Single and paired edits to a nanobody against an Hpt domain-containing protein

The target was an Hpt domain-containing protein from Oligoflexales.

Target sequence: MLIEVDKELEDVFPVYIRNRQEDLMNLEISLERKDFDVLKQIGHKVAGNAAGYGLQDLGKFAKDLESSAADKKLDECQKLVVQMKDYIKGLELKFV

Starting nanobody, numbered sequentially rather than by an antibody scheme: QVQLVESGGGLVQAGGSLRLSCAASGSIENVDQVGWYRQAPGKQRELVAAILYGDIKMYADSVKGRFTLSRDNAKNTVYLQMNSLKPEDTAVYYCNVRKEGNYWGQGTQVTVSS

Backbone model:
């Protein structure tokens, strides 16, 4: 998926993406442990920052994850974590 | 500390191709970014292409579709295949690695004649 990112974000984007992939690893661990508090916390964080980096769909998935974790809907959380993982894995970036 | 050595630059006619190589003194697999910048006379250094952590590739708008970035982790080497070269691509090309620090090579000159 081709994402157009503001050129002013060029220098900070590599660290941002690395941190999101670390978050995905922690989300997968939290799913196995049924740790809804961590799922909610990471969902809240990513929902708050993703749109600023041009990753609107990631932010939407993360917001839904926060809500689903608050309701302890494990199957929905698992589906959303897969969507977030697939979104990141499929990124192709162009700075404009 | 990472040392970076670029090679493969030179003079080429417009429409031609060049392949740049960057040999790193250490692993480039788990870095925040590895790739290429360029600086033309009188201009600021600009991103050309990079691989981010997790193998996510990014390209400047001006080179997408013409340049291809690749990496050989076993050789700690990153390559930039430059096709359909234009005079506007004339610049010094710098290899870059970002991890805990920000590391640069010495640069290799690419000159594209019209």
């Amino acid at each position: 998926m081709l994402i157009e990112v503001d050129k002013e974000l060029e220098d900070v984007f590599p660290v941002y993406i690395r941190n999101r992939q670390e978050d995905l690893m922690n989300l997968e661990i939290s799913l196995e442990r049924k740790d809804f508090d961590v799922l909610k916390q990471i969902g809240h964080k990513v929902a708050g920052n993703a749109a600023g980096y041009g990753l609107q769909d990631l932010g939407k998935f993360a917001k839904d994850l926060e809500s689903s974790a608050a309701d302890k809907k494990l199957d929905e959380c698992q589906k959303l974590v897969v969507q977030m993982k697939d979104y990141i894995k499929g990124l192709e970036l162009k700075f404009v | 500390q990472v040392q970076l050595v670029e090679s493969g630059g030179g003079l080429v006619q417009a429409g031609g191709s060049l392949r740049l190589s960057c040999a790193a003194s250490g692993s480039i697999e788990n870095v925040d970014q590895v790739g290429w910048y360029r600086q033309a006379p009188g201009k600021q250094r600009e991103l050309v292409a990079a691989i981010l952590y997790g193998d996510i590739k990014m390209y400047a708008d001006s080179v997408k579709g013409r340049f291809t970035l690749s990496r050989d982790n076993a050789k700690n080497t990153v390559y930039l295949q430059m096709n359909s070269l234009k005079p506007e691509d004339t610049a010094v090309y710098y290899c870059n690695v970002r991890k805990e620090g920000n590391y640069w090579g010495q640069g290799t000159q690419v000159t594209v004649s019209s």

All structures and binding effects were computed, and none was tested by experiment.

1. Given G54A in CDR2, the binder was predicted to bind far worse than the starting design. Gly54 had only grazed target Gln21, and the mutant could not be placed reliably on the target. That faint contact did not explain so large a loss. The starting design remained the current lead.

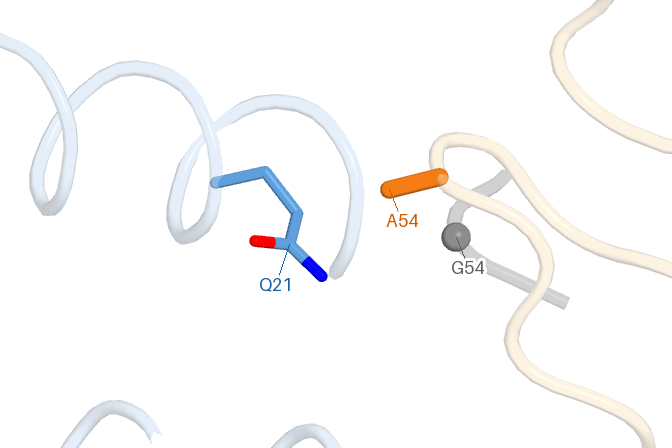
G54A beside target Gln21, with the old side chain in gray, the new one in orange and target residues in blue. Here and below, any dashes link polar atoms that lie close in one sampled model; the text goes by what most predictions agree on, which may be fewer bonds.

2. The sequence containing R98N in CDR3 was predicted to bind far more loosely. Arg98 had formed a salt bridge with target Asp11 and a hydrogen bond to its backbone, whereas the mutant had no dependable binding pose. Short, neutral asparagine probably could not replace those interactions.

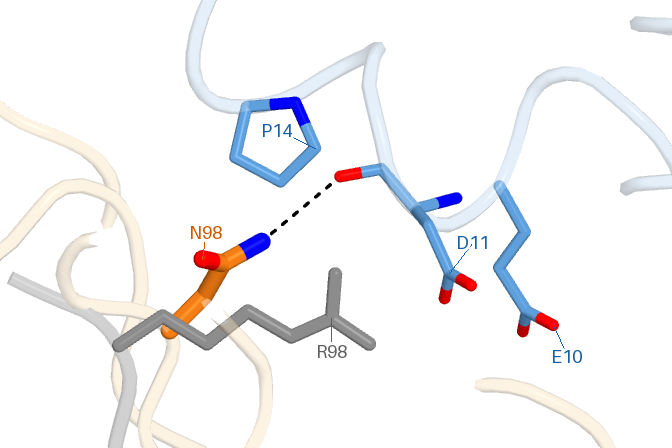
R98N with target Glu10, Asp11 and Pro14.

3. As long as it carried D32F in CDR1, the binder was expected to fall far behind the current lead. Asp32 had made a salt bridge with target Arg18, and phenylalanine gave no convincing complex. Trading a complementary charge for a bulky ring was the likely cause.

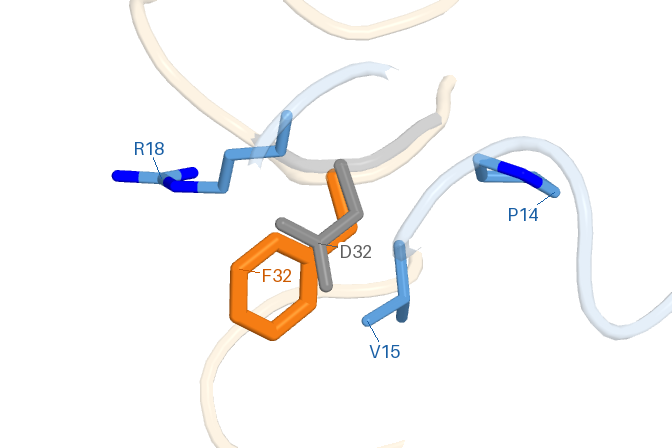
D32F laid onto the earlier design's pose, with target Pro14, Val15 and Arg18.

4. With I56V/Y59S in CDR2, predicted binding improved. Val56 kept isoleucine's packing against target Leu91 and Leu93 and also met Ile17. Ser59 preserved the main-chain hydrogen bond to target Leu93, while binder Lys64 lost its salt bridge to Glu92. Smaller side chains may have allowed a closer fit, but neither edit could be credited alone. This mutant became the current lead.

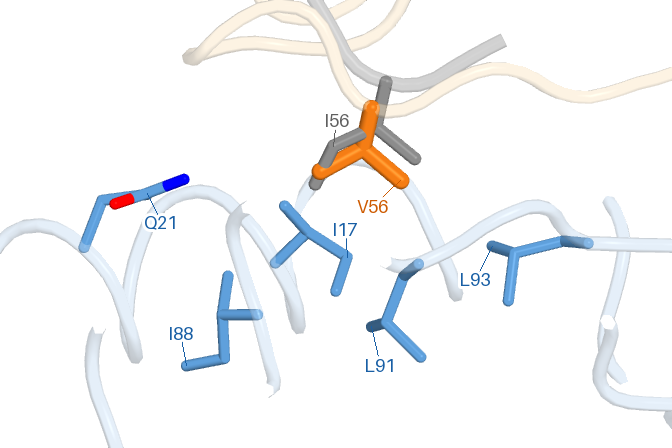
I56V with target Ile17, Gln21, Ile88, Leu91 and Leu93.

5. Upon D55G/R98I, the complex was predicted to form far less readily. CDR2 position 55 made no lasting target contact before or after. Ile98 lost arginine's hold on target Asp11, although binder Ser59 gained a backbone hydrogen bond with Phe95. The missing charge was the probable cause, as with R98N, but D55G was not tested separately.

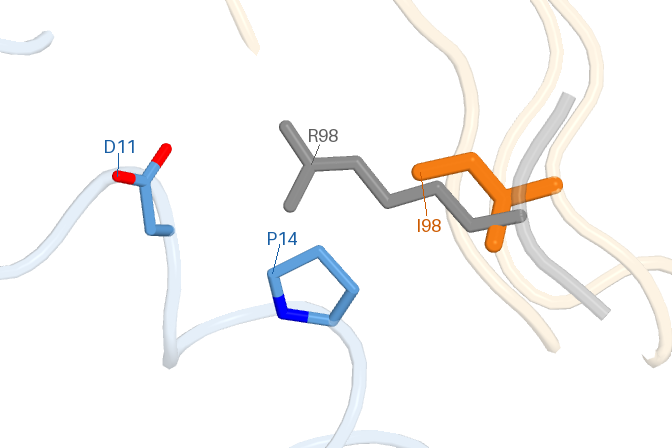
R98I with target Asp11 and Pro14.

6. Given R98H, the binder was expected to bind worse. Histidine only brushed target Asp11 and Val15, presumably too short and too weakly charged to keep the salt bridge. Binder Leu47 lost its packing against Glu10, and Val56 against Leu91 and Leu93. New contacts from binder Asp32 to Pro14 and from Lys64 to Glu92 did not compensate.

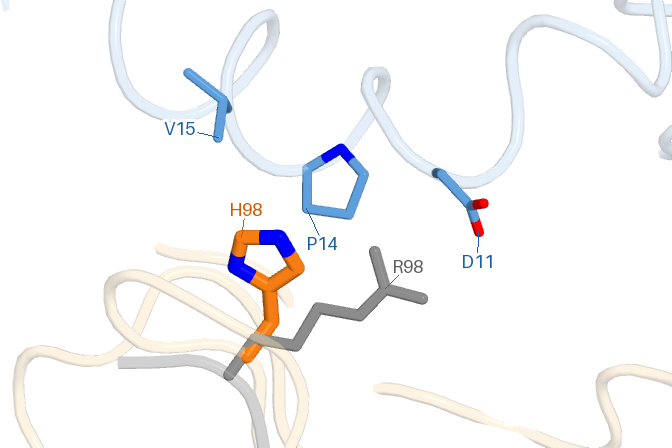
R98H with target Asp11, Pro14 and Val15.

7. The sequence containing Y53L in CDR2 was predicted to bind far more tightly. Leucine lay against target Arg18 and Gln21 as tyrosine had, and its backbone gained a hydrogen bond to Gln21. Binder Lys57 and Ser59 added main-chain bonds to target Leu91 and Phe95, respectively, and binder Lys64 settled against Lys94, though Asn30 lost its bond to target Arg18. The smaller side chain may have let CDR2 pair more fully with the target strand. This mutant became the current lead.

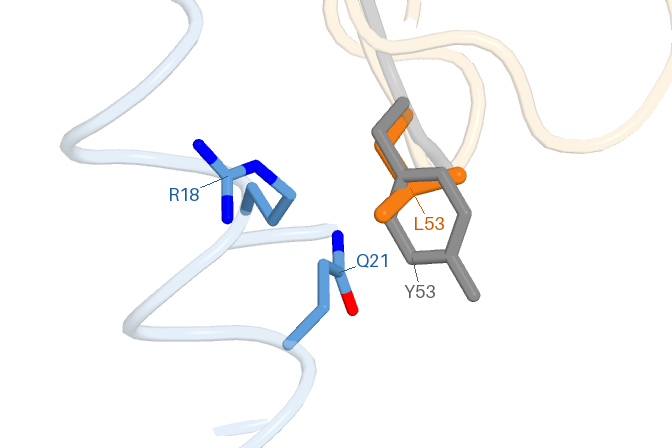
Y53L with target Arg18 and Gln21.

8. With L52I/S59F in CDR2, predicted binding weakened. Ile52 still packed against target Pro14 and Ile17, and Phe59 kept the backbone bonds to Leu93 and Phe95. Binder Leu53 lost its hydrogen bond to Gln21, while Met58 and Lys64 gained contacts, including a salt bridge from Lys64 to target Glu92. These mixed changes did not clearly explain the decline.

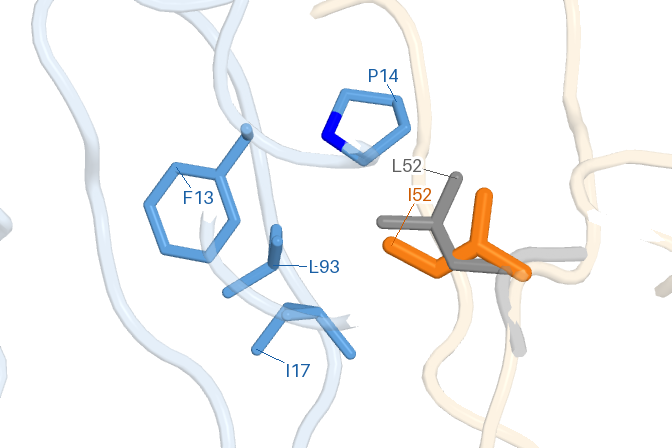
L52I with target Phe13, Pro14, Ile17 and Leu93.

9. Upon Q33M in CDR1, the complex was predicted to form about as readily. Both side chains rested against target Pro14, suggesting that contact with the proline ring did not require glutamine's amide. The current lead kept Gln33.

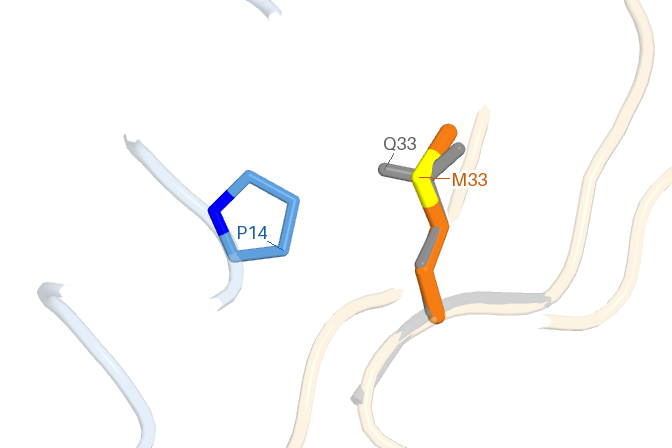
Q33M with target Pro14.

10. Given S59D, the binder was predicted to bind far worse. The pose shifted, and Asp59 kept the backbone bond to target Leu93 but lost that to Phe95. Binder Lys57 also lost its bond to Leu91, and Lys64 moved off target Lys94. A carboxylate, which is costly to strip of water, may have disturbed the strand pairing.

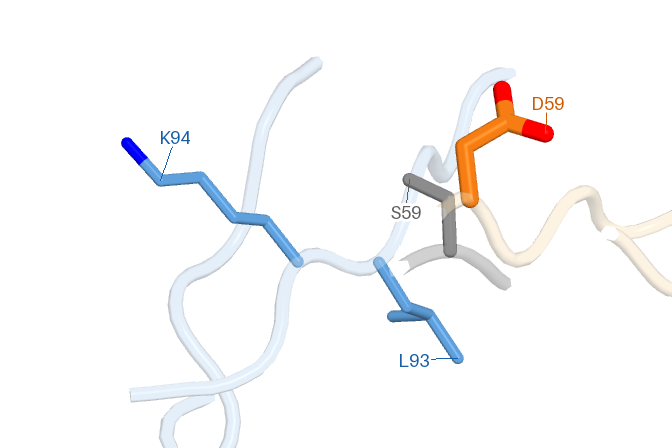
S59D with target Leu93 and Lys94.

11. The sequence containing L53I was predicted to bind more loosely. Isoleucine packed against target Ile17 and Arg18, giving up both the packing and the backbone hydrogen bond that leucine had made with Gln21. Branching nearer the main chain probably suited this part of the target helix less well.

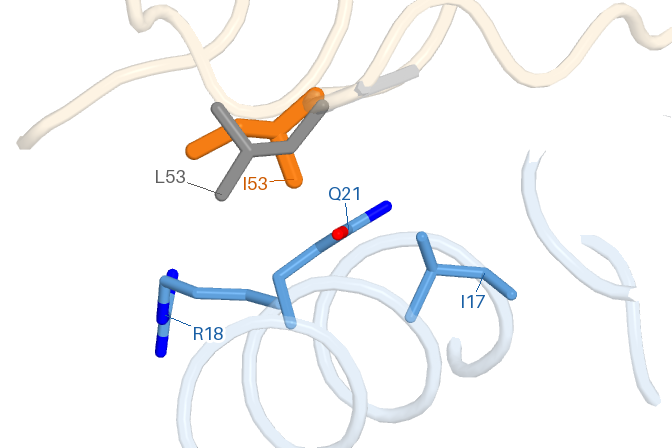
L53I with target Ile17, Arg18 and Gln21.

12. As long as L52E/L53G was included, the binder was expected to trail the current lead by a wide margin. Leu52 had covered target Pro14 and Ile17, and Leu53 had covered Arg18 and Gln21. No trustworthy pose emerged for the mutant. Placing a charge against a nonpolar patch and deleting the neighboring side chain could both have contributed.

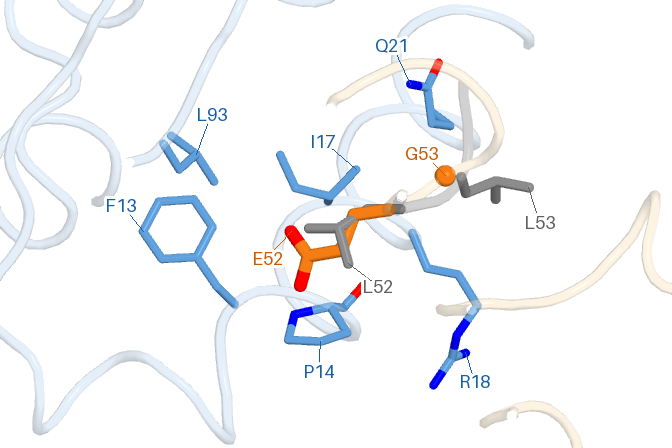
L52E/L53G laid onto the earlier design's pose, with target Phe13, Pro14, Ile17, Arg18, Gln21 and Leu93.

13. With L53Y/S59I, modeled binding weakened. Tyr53 kept leucine's contacts, while Ile59 leaned on target Glu92 and kept the backbone bond to Leu93 but not Phe95. Binder Lys57 lost its bond to Leu91, and Lys64 switched from target Lys94 to Glu92. The strand pairing gained with Y53L was thus undone, which pointed to tyrosine without clearing Ile59.

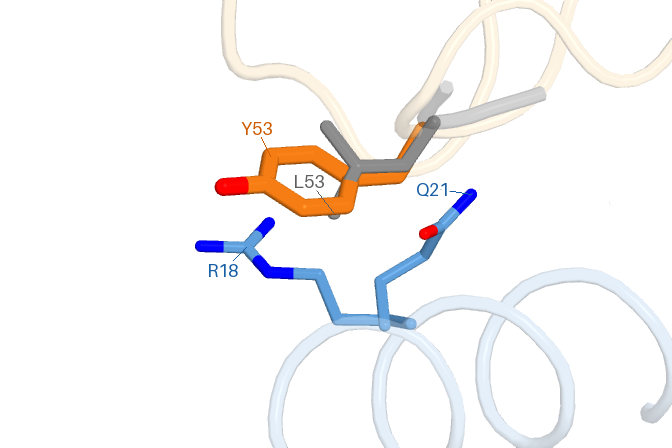
L53Y with target Arg18 and Gln21.

14. Upon L53A/G54S, the complex was predicted to form less readily. Ala53 touched target Ile17, Arg18 and Gln21 but lost the hydrogen bond to Gln21, and Ser54 merely skimmed Gln21, Ile88 and Lys89. Binder Leu47 and Ser59 lost their contacts with target Phe95, as did Lys64 with Lys94. Reduced bulk at position 53 may have loosened the fit, though the edits were not separated.

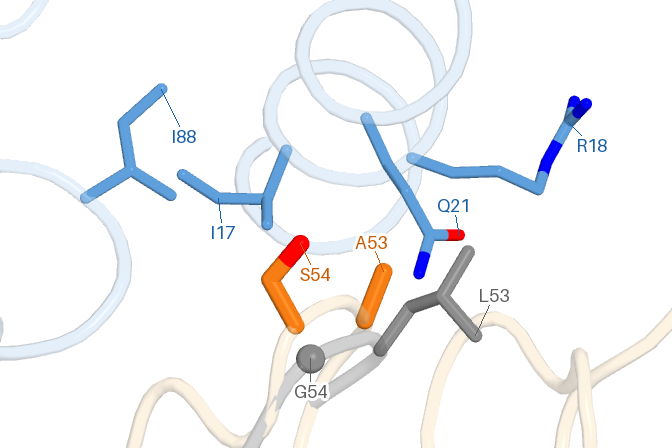
L53A/G54S with target Ile17, Arg18, Gln21 and Ile88.

15. Given G54N/K57S in CDR2, the binder was expected to bind far worse. Gly54 had scarcely met the target, whereas Lys57 had packed against Glu92 and made main-chain bonds with Leu91 and Leu93. The mutant's placement was too uncertain to assign contacts. Serine could in principle make the same backbone bonds, so lost lysine packing or a poorly accommodated Asn54 may have been responsible.

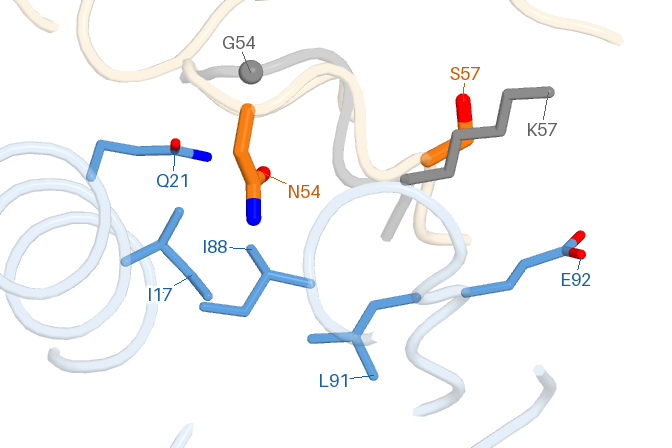
G54N/K57S laid onto the earlier design's pose, with target Ile17, Gln21, Ile88, Leu91 and Glu92.

16. The sequence containing G54L was predicted to bind more tightly. Where glycine had hardly reached target Gln21, leucine packed against Gln21, Ile88 and Lys89, although binder Leu53 lost its hydrogen bond to Gln21. Giving up glycine may have carried a cost that leucine repaid through nonpolar packing, and that alanine, serine and asparagine were too short or too polar to repay. This mutant became the current lead.

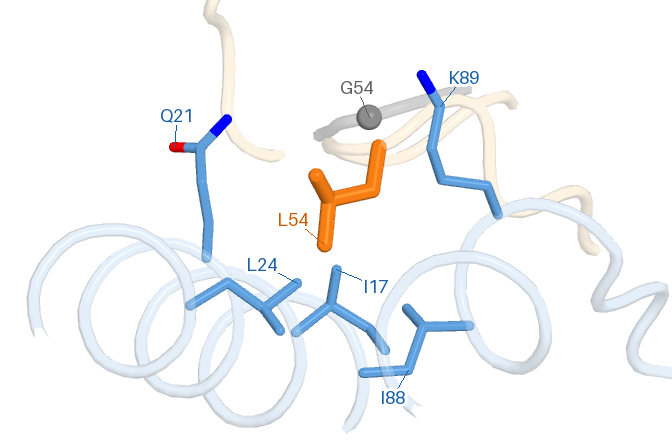
G54L with target Ile17, Gln21, Leu24, Ile88 and Lys89.

The best design carried Y53L/G54L/I56V/Y59S. It was predicted to bind far better than the starting nanobody, and its interface was modeled with confidence.

Final sequence: QVQLVESGGGLVQAGGSLRLSCAASGSIENVDQVGWYRQAPGKQRELVAAILLLDVKMSADSVKGRFTLSRDNAKNTVYLQMNSLKPEDTAVYYCNVRKEGNYWGQGTQVTVSS

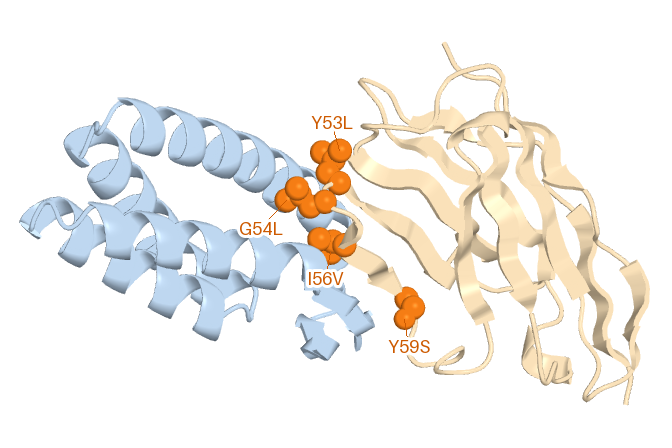
The final complex, with the target in pale blue, the binder in pale orange and the side chains changed by Y53L/G54L/I56V/Y59S as orange spheres.

The predictions favored a binder whose CDR2 paired with the target strand and laid aliphatic side chains against the adjoining helices. Binder Lys57 and Ser59 supplied backbone bonds along target Leu91, Leu93 and Phe95, supported by nonpolar packing from Val56, Met58 and framework Leu47. Leucines at binder positions 52, 53 and 54 covered target Pro14, Ile17, Arg18, Gln21, Ile88 and Lys89. Complementary charges were also favored, with binder Asp32 opposite target Arg18 and binder Arg98 opposite target Asp11, while position 33 accepted glutamine or methionine.

The predictions argued against removing either of those charges, and against tyrosine or isoleucine at binder position 53, alanine at 54 and aspartate at 59. Glutamate or isoleucine at 52, very small residues at 53, polar residues at 54, serine at 57 and bulky residues at 59 also fared poorly, though each was tested only alongside another edit.